# Nanobody mutations against a bacterial two-component system response regulator

Target, a bacterial two-component system response regulator: MEDELTMPSEPRVRPLILLADDDVDIRTLVRLAIEGIDCDIIEASDGEIALEQILVEAPNLVVLDVMMPGLTGWEVCKYVKSKEGYKEIQILMLTAVGETVNQMTAPLYGADAYLDKPFDMDEIVQVIQGLLSKLKS

Starting nanobody (both chains are numbered sequentially): EVQLVESGGGLVQAGESLRLSCAASGSLPGIIILGWYRQPPGKQREGVAAILLSGRLVYAESVKGRFAISKANAKNTVYLQMNSLRPEDTAVYYCKVDRLYGDYWGQGTQVTVSS

Backbone model:
Amino acid sequence: MEDELTMPSEPRVRPLILLADDDVDIRTLVRLAIEGIDCDIIEASDGEIALEQILVEAPNLVVLDVMMPGLTGWEVCKYVKSKEGYKEIQILMLTAVGETVNQMTAPLYGADAYLDKPFDMDEIVQVIQGLLSKLKS
Amino acid sequence: EVQLVESGGGLVQAGESLRLSCAASGSLPGIIILGWYRQPPGKQREGVAAILLSGRLVYAESVKGRFAISKANAKNTVYLQMNSLRPEDTAVYYCKVDRLYGDYWGQGTQVTVSS
Repeated sequence: MEDELTMPSEPRVRPLILLADDDVDIRTLVRLAIEGIDCDIIEASDGEIALEQILVEAPNLVVLDVMMPGLTGWEVCKYVKSKEGYKEIQILMLTAVGETVNQMTAPLYGADAYLDKPFDMDEIVQVIQGLLSKLKS
Repeated sequence: EVQLVESGGGLVQAGESLRLSCAASGSLPGIIILGWYRQPPGKQREGVAAILLSGRLVYAESVKGRFAISKANAKNTVYLQMNSLRPEDTAVYYCKVDRLYGDYWGQGTQVTVSS
């Protein structure tokens, strides 16, 4: 295909999860919640860093905050899902109450799941495990 | 209305250099990737070089060390310096501006490298 100049050439052995949120406390909470999952983790503190990491590292799952400096989480999600080589990446949107004015917004941008902040640690683990279960061996 | 215009292509011998330019006629907000692609005869279009949001440069393995992408922000222009050209570099070269809400492609410029 004509695109995907940045894609890694080899499939991953372990799932790679990108935590994209400008709030270090949220990244710490998510990292703690998924501690028991056999995965690698990378982080981004703004939308532009997040998008570049997605393009270069092609993570299996992105936990993506809506309100970040630079590109918003919605903008990142829409771009990623519009690209054939990246559209299979699972995206979990983390939204503040009221930012997800309605559940219709996430489907319009192609997100695979969403959670409101604040979230229960058991809840986010269940969602993440569900999304990871869609990966093919 | 925005247009991308490539220039600098032509016929050269192996080992020679060419510099491609891509000028945009207008404002292009929301640029994600600035890049050069090429379509060799009878083959699919493939990526050659790109500039990412951070300014990070990415190259196809086949051109690393020989090609250099750059941009001139004041001129709204992207360049591809192609050194040590080989016959397998023969292709139509396209610039692409990948944006959040859609892509723009140039019309292409032919590069032919004879042995």

None of these binders has been made or assayed, and all structures and binding effects are computed predictions.

## Trial 1: A50Y

A50Y versus the reference, meaning the best design so far: the predicted binding advantage goes to the reference. A50, in CDR2, only grazes target L5. With tyrosine there, no reliable bound pose emerges, possibly because the ring needs more room than the site offers.

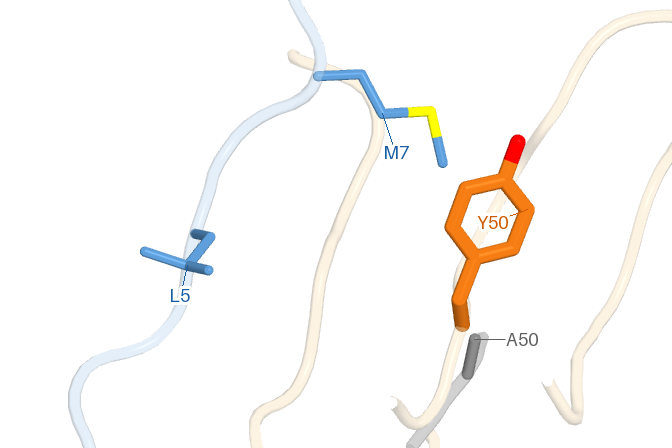
A50Y near target L5 and M7, with the old side chain in gray, the new one in orange and target residues in blue. Each close-up shows one of several predicted models, with close polar atoms joined by dashes; some don't hold up in repeat predictions, and the text doesn't count them.

## Trial 2: L100N

For this binder, L100N is predicted to hinder binding severely. CDR3 residue L100 rests against E75 on a target helix, while the asparagine variant cannot be placed with confidence. A shorter, polar side chain probably cannot replace leucine's nonpolar packing.

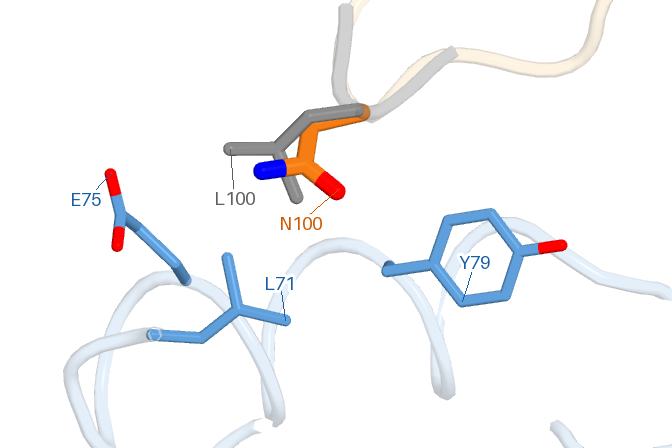
L100N laid onto the reference pose, with target L71, E75 and Y79.

## Trial 3: D103N

The D103N variant is predicted to bind about as well as the reference. D103 in CDR3 forms a salt bridge with target K83, which the neutral asparagine hardly reaches. The bridge seems dispensable, perhaps because binder D98 pairs with the same lysine. D103 stays.

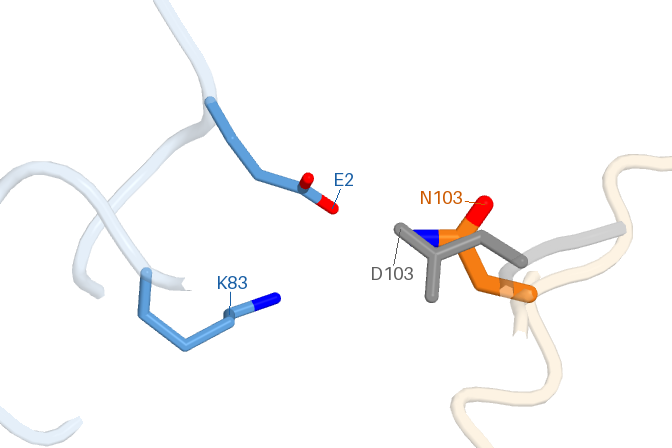
D103N with target E2 and K83.

## Trial 4: A50M

With A50M, the result is a far looser predicted binder than the reference. Alanine's light touch on target L5 gives way to an uncertain pose. Flexible methionine and aromatic tyrosine both fare poorly, suggesting that this position needs a small side chain.

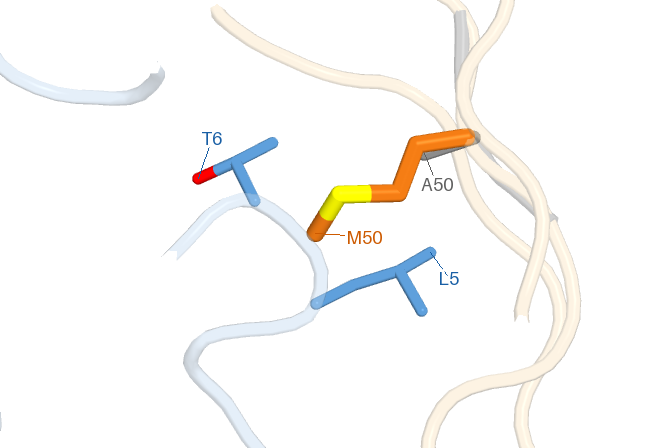
A50M laid onto the reference pose, with target L5 and T6.

## Trial 5: R56E and D103E

Against the target, the R56E/D103E form is predicted to perform far worse than the reference. R56 in CDR2 lies against target E52 and V56, and binder D103 pairs with target K83. The variant has no dependable pose. A new negative charge beside target E52 could be repulsive, but the two mutations' effects cannot be separated.

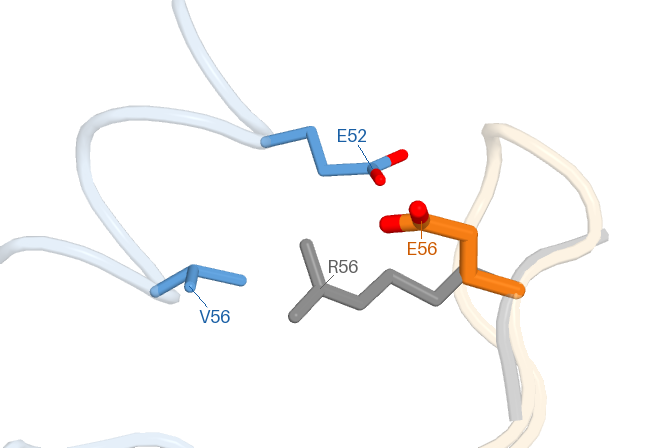
R56E laid onto the reference pose, with target E52 and V56.

## Trial 6: I33F and S54N

I33F together with S54N is expected to weaken binding. I33 in CDR1 packs against target L55, while S54 in CDR2 hydrogen-bonds to target E52, including through the backbone. How the variant would sit is unclear. Either larger side chain might disturb a close fit.

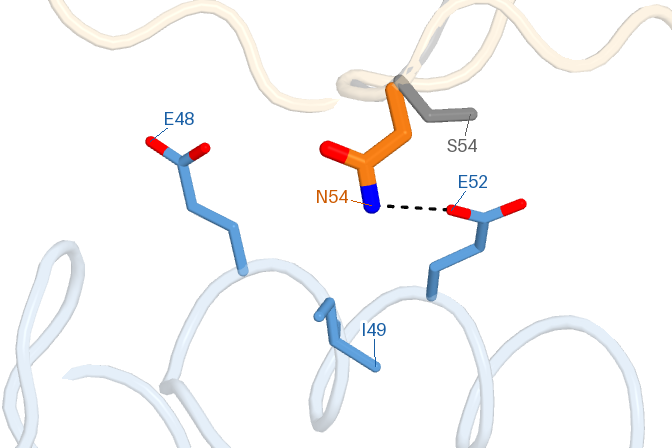
S54N with target E48, I49 and E52.

## Trial 7: S54Y and L100F

S54Y with L100F versus the reference: a large predicted binding advantage to the reference. Aromatic rings replace the serine bonded to target E52 and the leucine resting on target E75, and no convincing complex results. Crowding is plausible at either site.

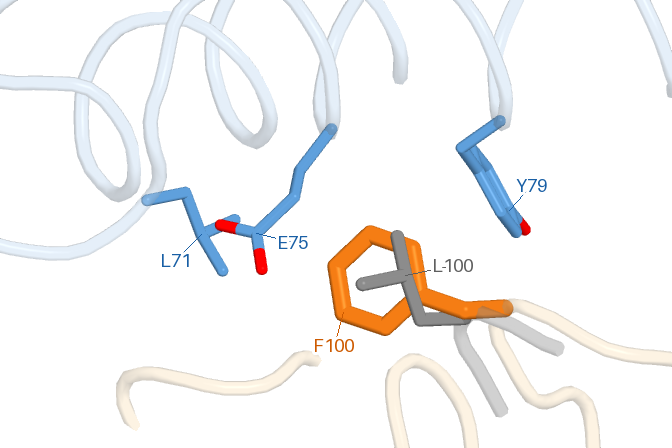
L100F with target L71, E75 and Y79.

## Trial 8: D98F

D98F is predicted to hinder binding greatly. D98 in CDR3 both packs against and hydrogen-bonds to target Y79, and forms a salt bridge with target K83. Phenylalanine's side chain can supply neither polar interaction, which may be why the variant finds no settled pose.

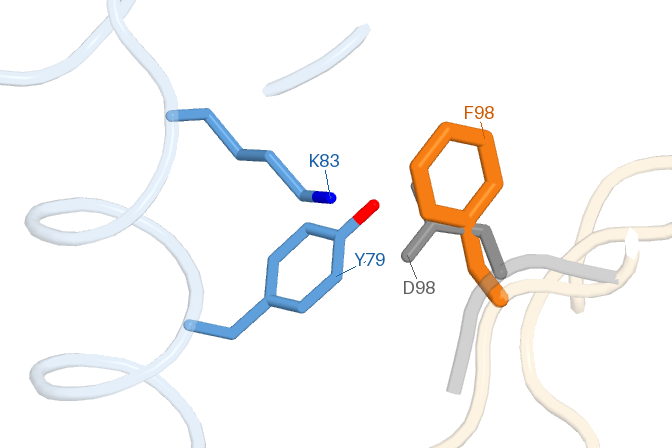
D98F laid onto the reference pose, with target Y79 and K83.

## Trial 9: G30R

The G30R variant is predicted to bind the target better. G30 in CDR1 has no lasting target contact, whereas the long, positive arginine reaches target E75 and forms a salt bridge. Binder L53 also gains a backbone hydrogen bond to target E52. Both may contribute, and G30R becomes the reference.

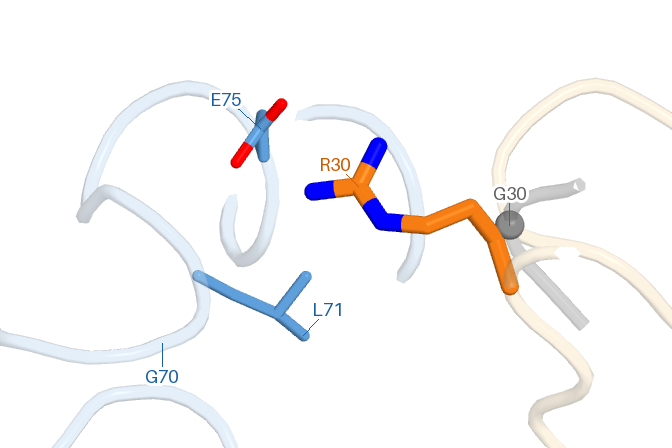
G30R with target G70, L71 and E75.

## Trial 10: L53Y

L53Y yields a much looser predicted binder than the reference. L53 in CDR2 packs against target L51 and makes a backbone hydrogen bond to target E52. Tyrosine instead leans on target E48 and hydrogen-bonds to it. Binder S54 loses its backbone bond to target E52, and framework Y37 loses contact with target E2. The new bond apparently cannot make up for these losses.

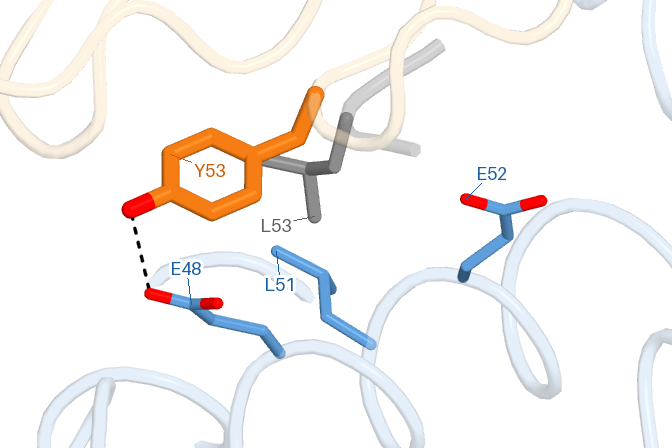
L53Y with target E48, L51 and E52.

## Trial 11: L53I

The L53I form is predicted to perform on a par with the reference. Isoleucine keeps the packing on target L51 and adds target E48, but lacks the backbone bond to target E52. Elsewhere, binder Y101 meets target K78 while binder V58 leaves target T6. The changes seem to balance, and L53 stays.

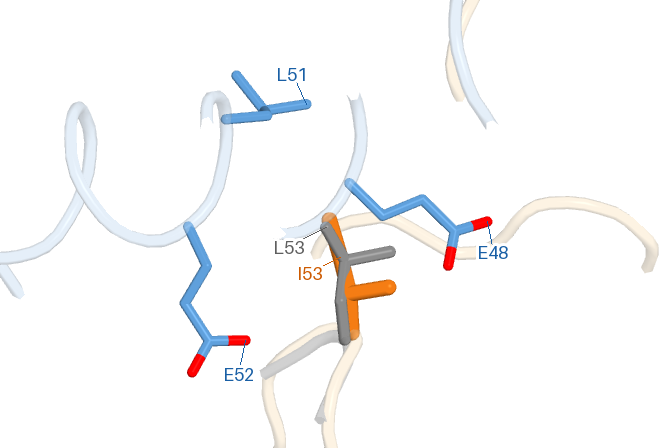
L53I with target E48, L51 and E52.

## Trial 12: R30W

There is reason to expect weaker binding from R30W. The salt bridge to target E75 disappears, and tryptophan finds no persistent contact in its place. Binder V58 also loses its packing on target T6. The large ring seems to add bulk with nothing in return.

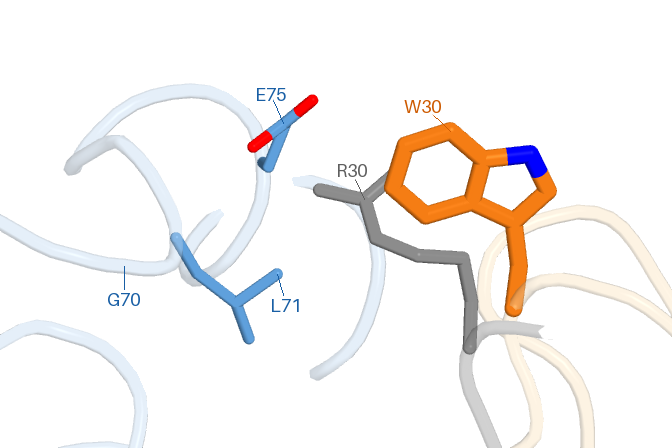
R30W with target G70, L71 and E75.

## Trial 13: L52Y

L52Y versus the reference: predicted binding strongly favors the reference. Binder L52, in CDR2, sits against target T6 and E52, between a loop and a helix. The tyrosine variant has no trustworthy pose, suggesting that the space is too tight for a ring.

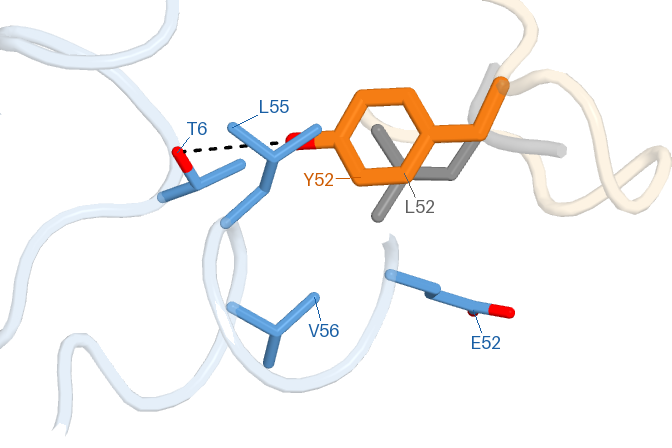
L52Y with target T6, E52, L55 and V56.

## Trial 14: L100I

For this binder, L100I is predicted to be binding-neutral. Leucine now packs against target E75 and Y79. Isoleucine keeps both and adds target L71, while binder Y101 picks up target K78. The extra contacts bring no clear benefit, so L100 stays. Set beside L100N, this suggests that nonpolar character matters more here than exact branching.

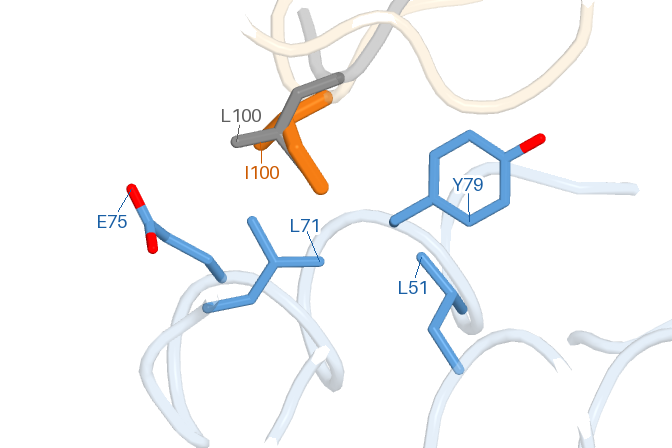
L100I with target L51, L71, E75 and Y79.

## Trial 15: L53I and S54G

The L53I/S54G variant is predicted to bind the target better. Position 53 gives up its backbone bond to target E52 but extends its packing from target L51 to E48, E52 and L71 as well. Glycine loses serine's side-chain bond to target E52 and keeps the backbone one, and binder G55 and R56 add backbone bonds to that same glutamate. Binder V58 leaves target T6, and binder K96 no longer sits near the like-charged target K83.

Glycine may let the CDR2 turn wrap around the glutamate. L53I alone was a tie, so the gain appears to need S54G, though possibly only in combination. Both mutations enter the reference.

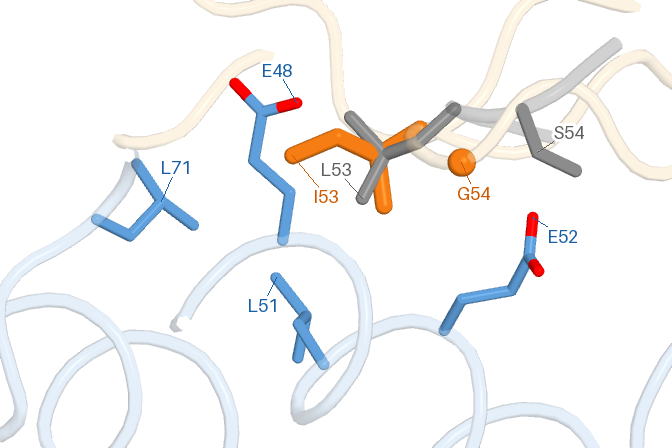
L53I and S54G with target E48, L51, E52 and L71.

## Trial 16: R30N

R30N gives a binder predicted to be about as tight as the reference. Arginine packs against target L71 and pairs with target E75, while asparagine holds no steady contact. The contacts do not explain the tie, which shows that the salt bridge is not essential in this design. R30 stays.

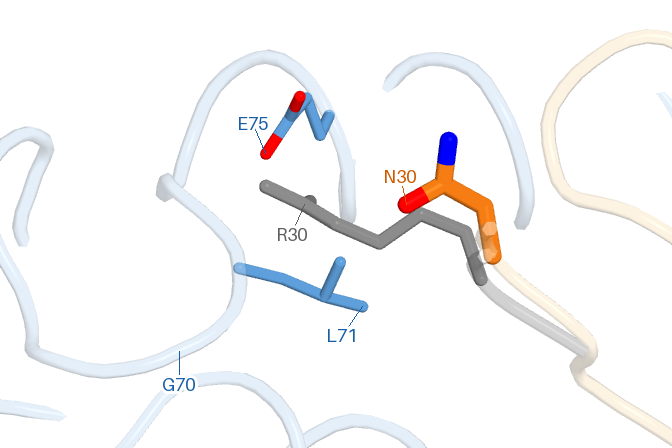
R30N with target G70, L71 and E75.

## Trial 17: L52Q and I53E

The L52Q/I53E form is predicted to perform far worse than the reference. Binder L52 contacts target T6 and E52, and binder I53 contacts target E48, L51, E52 and L71. With both made polar, the pose becomes uncertain. Lost nonpolar packing and a negative charge near the target's glutamates are plausible causes, though neither mutation is isolated.

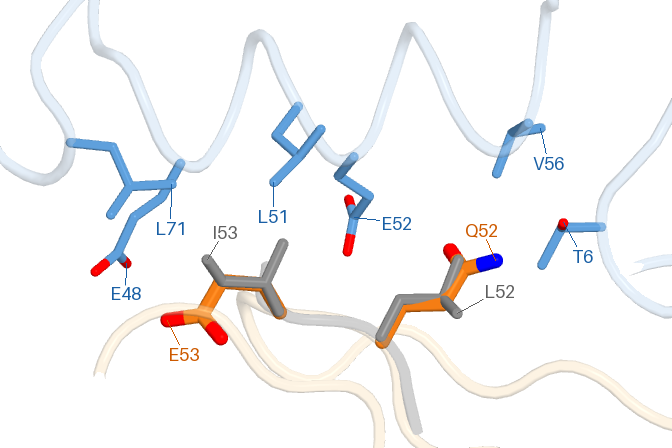
L52Q and I53E laid onto the reference pose, with target T6, E48, L51, E52, V56 and L71.

## Trial 18: R99T

There is reason to expect stronger binding from R99T. At this CDR3 position, arginine and threonine alike only brush target Y79, but binder D103 regains its salt bridge with target K83. The effect may be indirect, through loop shape or charge. Since D103N was tolerated earlier, that bridge is an uncertain explanation. R99T is carried forward.

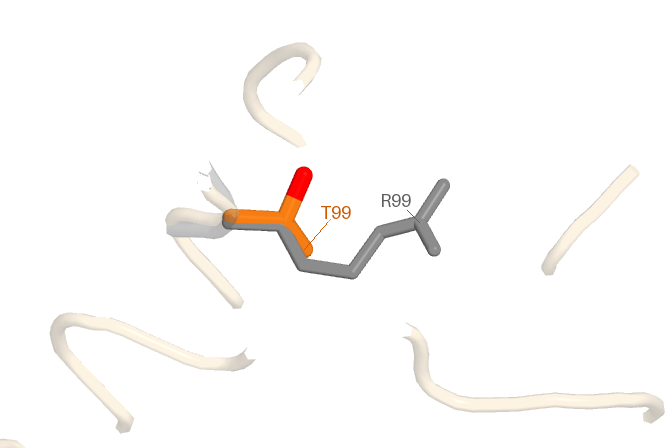
R99T, with no target residue close enough to be drawn.

## Final design

The best design carries G30R, L53I, S54G and R99T. It is predicted to bind far better than the starting nanobody, with moderate confidence in the modelled interface.

Final sequence: EVQLVESGGGLVQAGESLRLSCAASGSLPRIIILGWYRQPPGKQREGVAAILIGGRLVYAESVKGRFAISKANAKNTVYLQMNSLRPEDTAVYYCKVDTLYGDYWGQGTQVTVSS

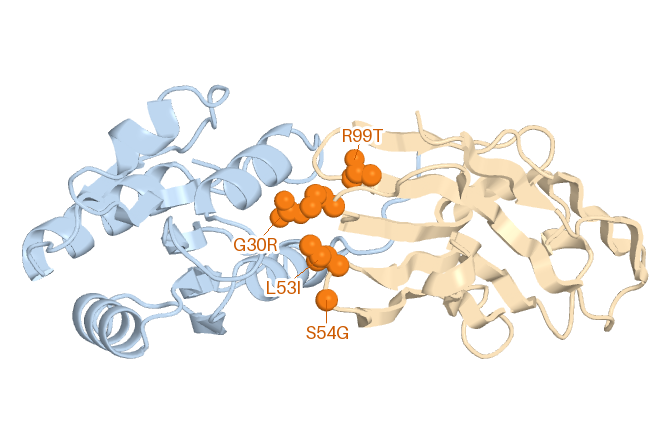
The final complex, with the target in pale blue, the binder in pale orange and the side chains that differ from the start as orange spheres.

## What the target wants from a binder

The predictions favor a CDR2 that closely follows the target helix bearing E48, L51, E52, L55 and V56. Target E52 takes backbone hydrogen bonds from binder G54, G55 and R56, with aliphatic side chains at binder positions 52 and 53 packing alongside and a small residue at 50. In CDR1, I32 and I33 cover target L51, Y79 and L55, although their individual contributions are untested.

On the target's E75, Y79 and K83 patch, the predictions favor aspartate at binder position 98 and leucine or isoleucine at 100. Threonine does better than arginine at 99. Arginine at 30 can pair with target E75, but asparagine does about as well with the final CDR2. The charge at 103 also appears optional.

The predictions disfavor added bulk at binder position 50, aromatic rings at 30, 52, 53 and 98, and asparagine at 100. Acidic residues at 53 or 56 and larger residues at 33 or 54 also look unfavorable, although that evidence comes only from paired mutations.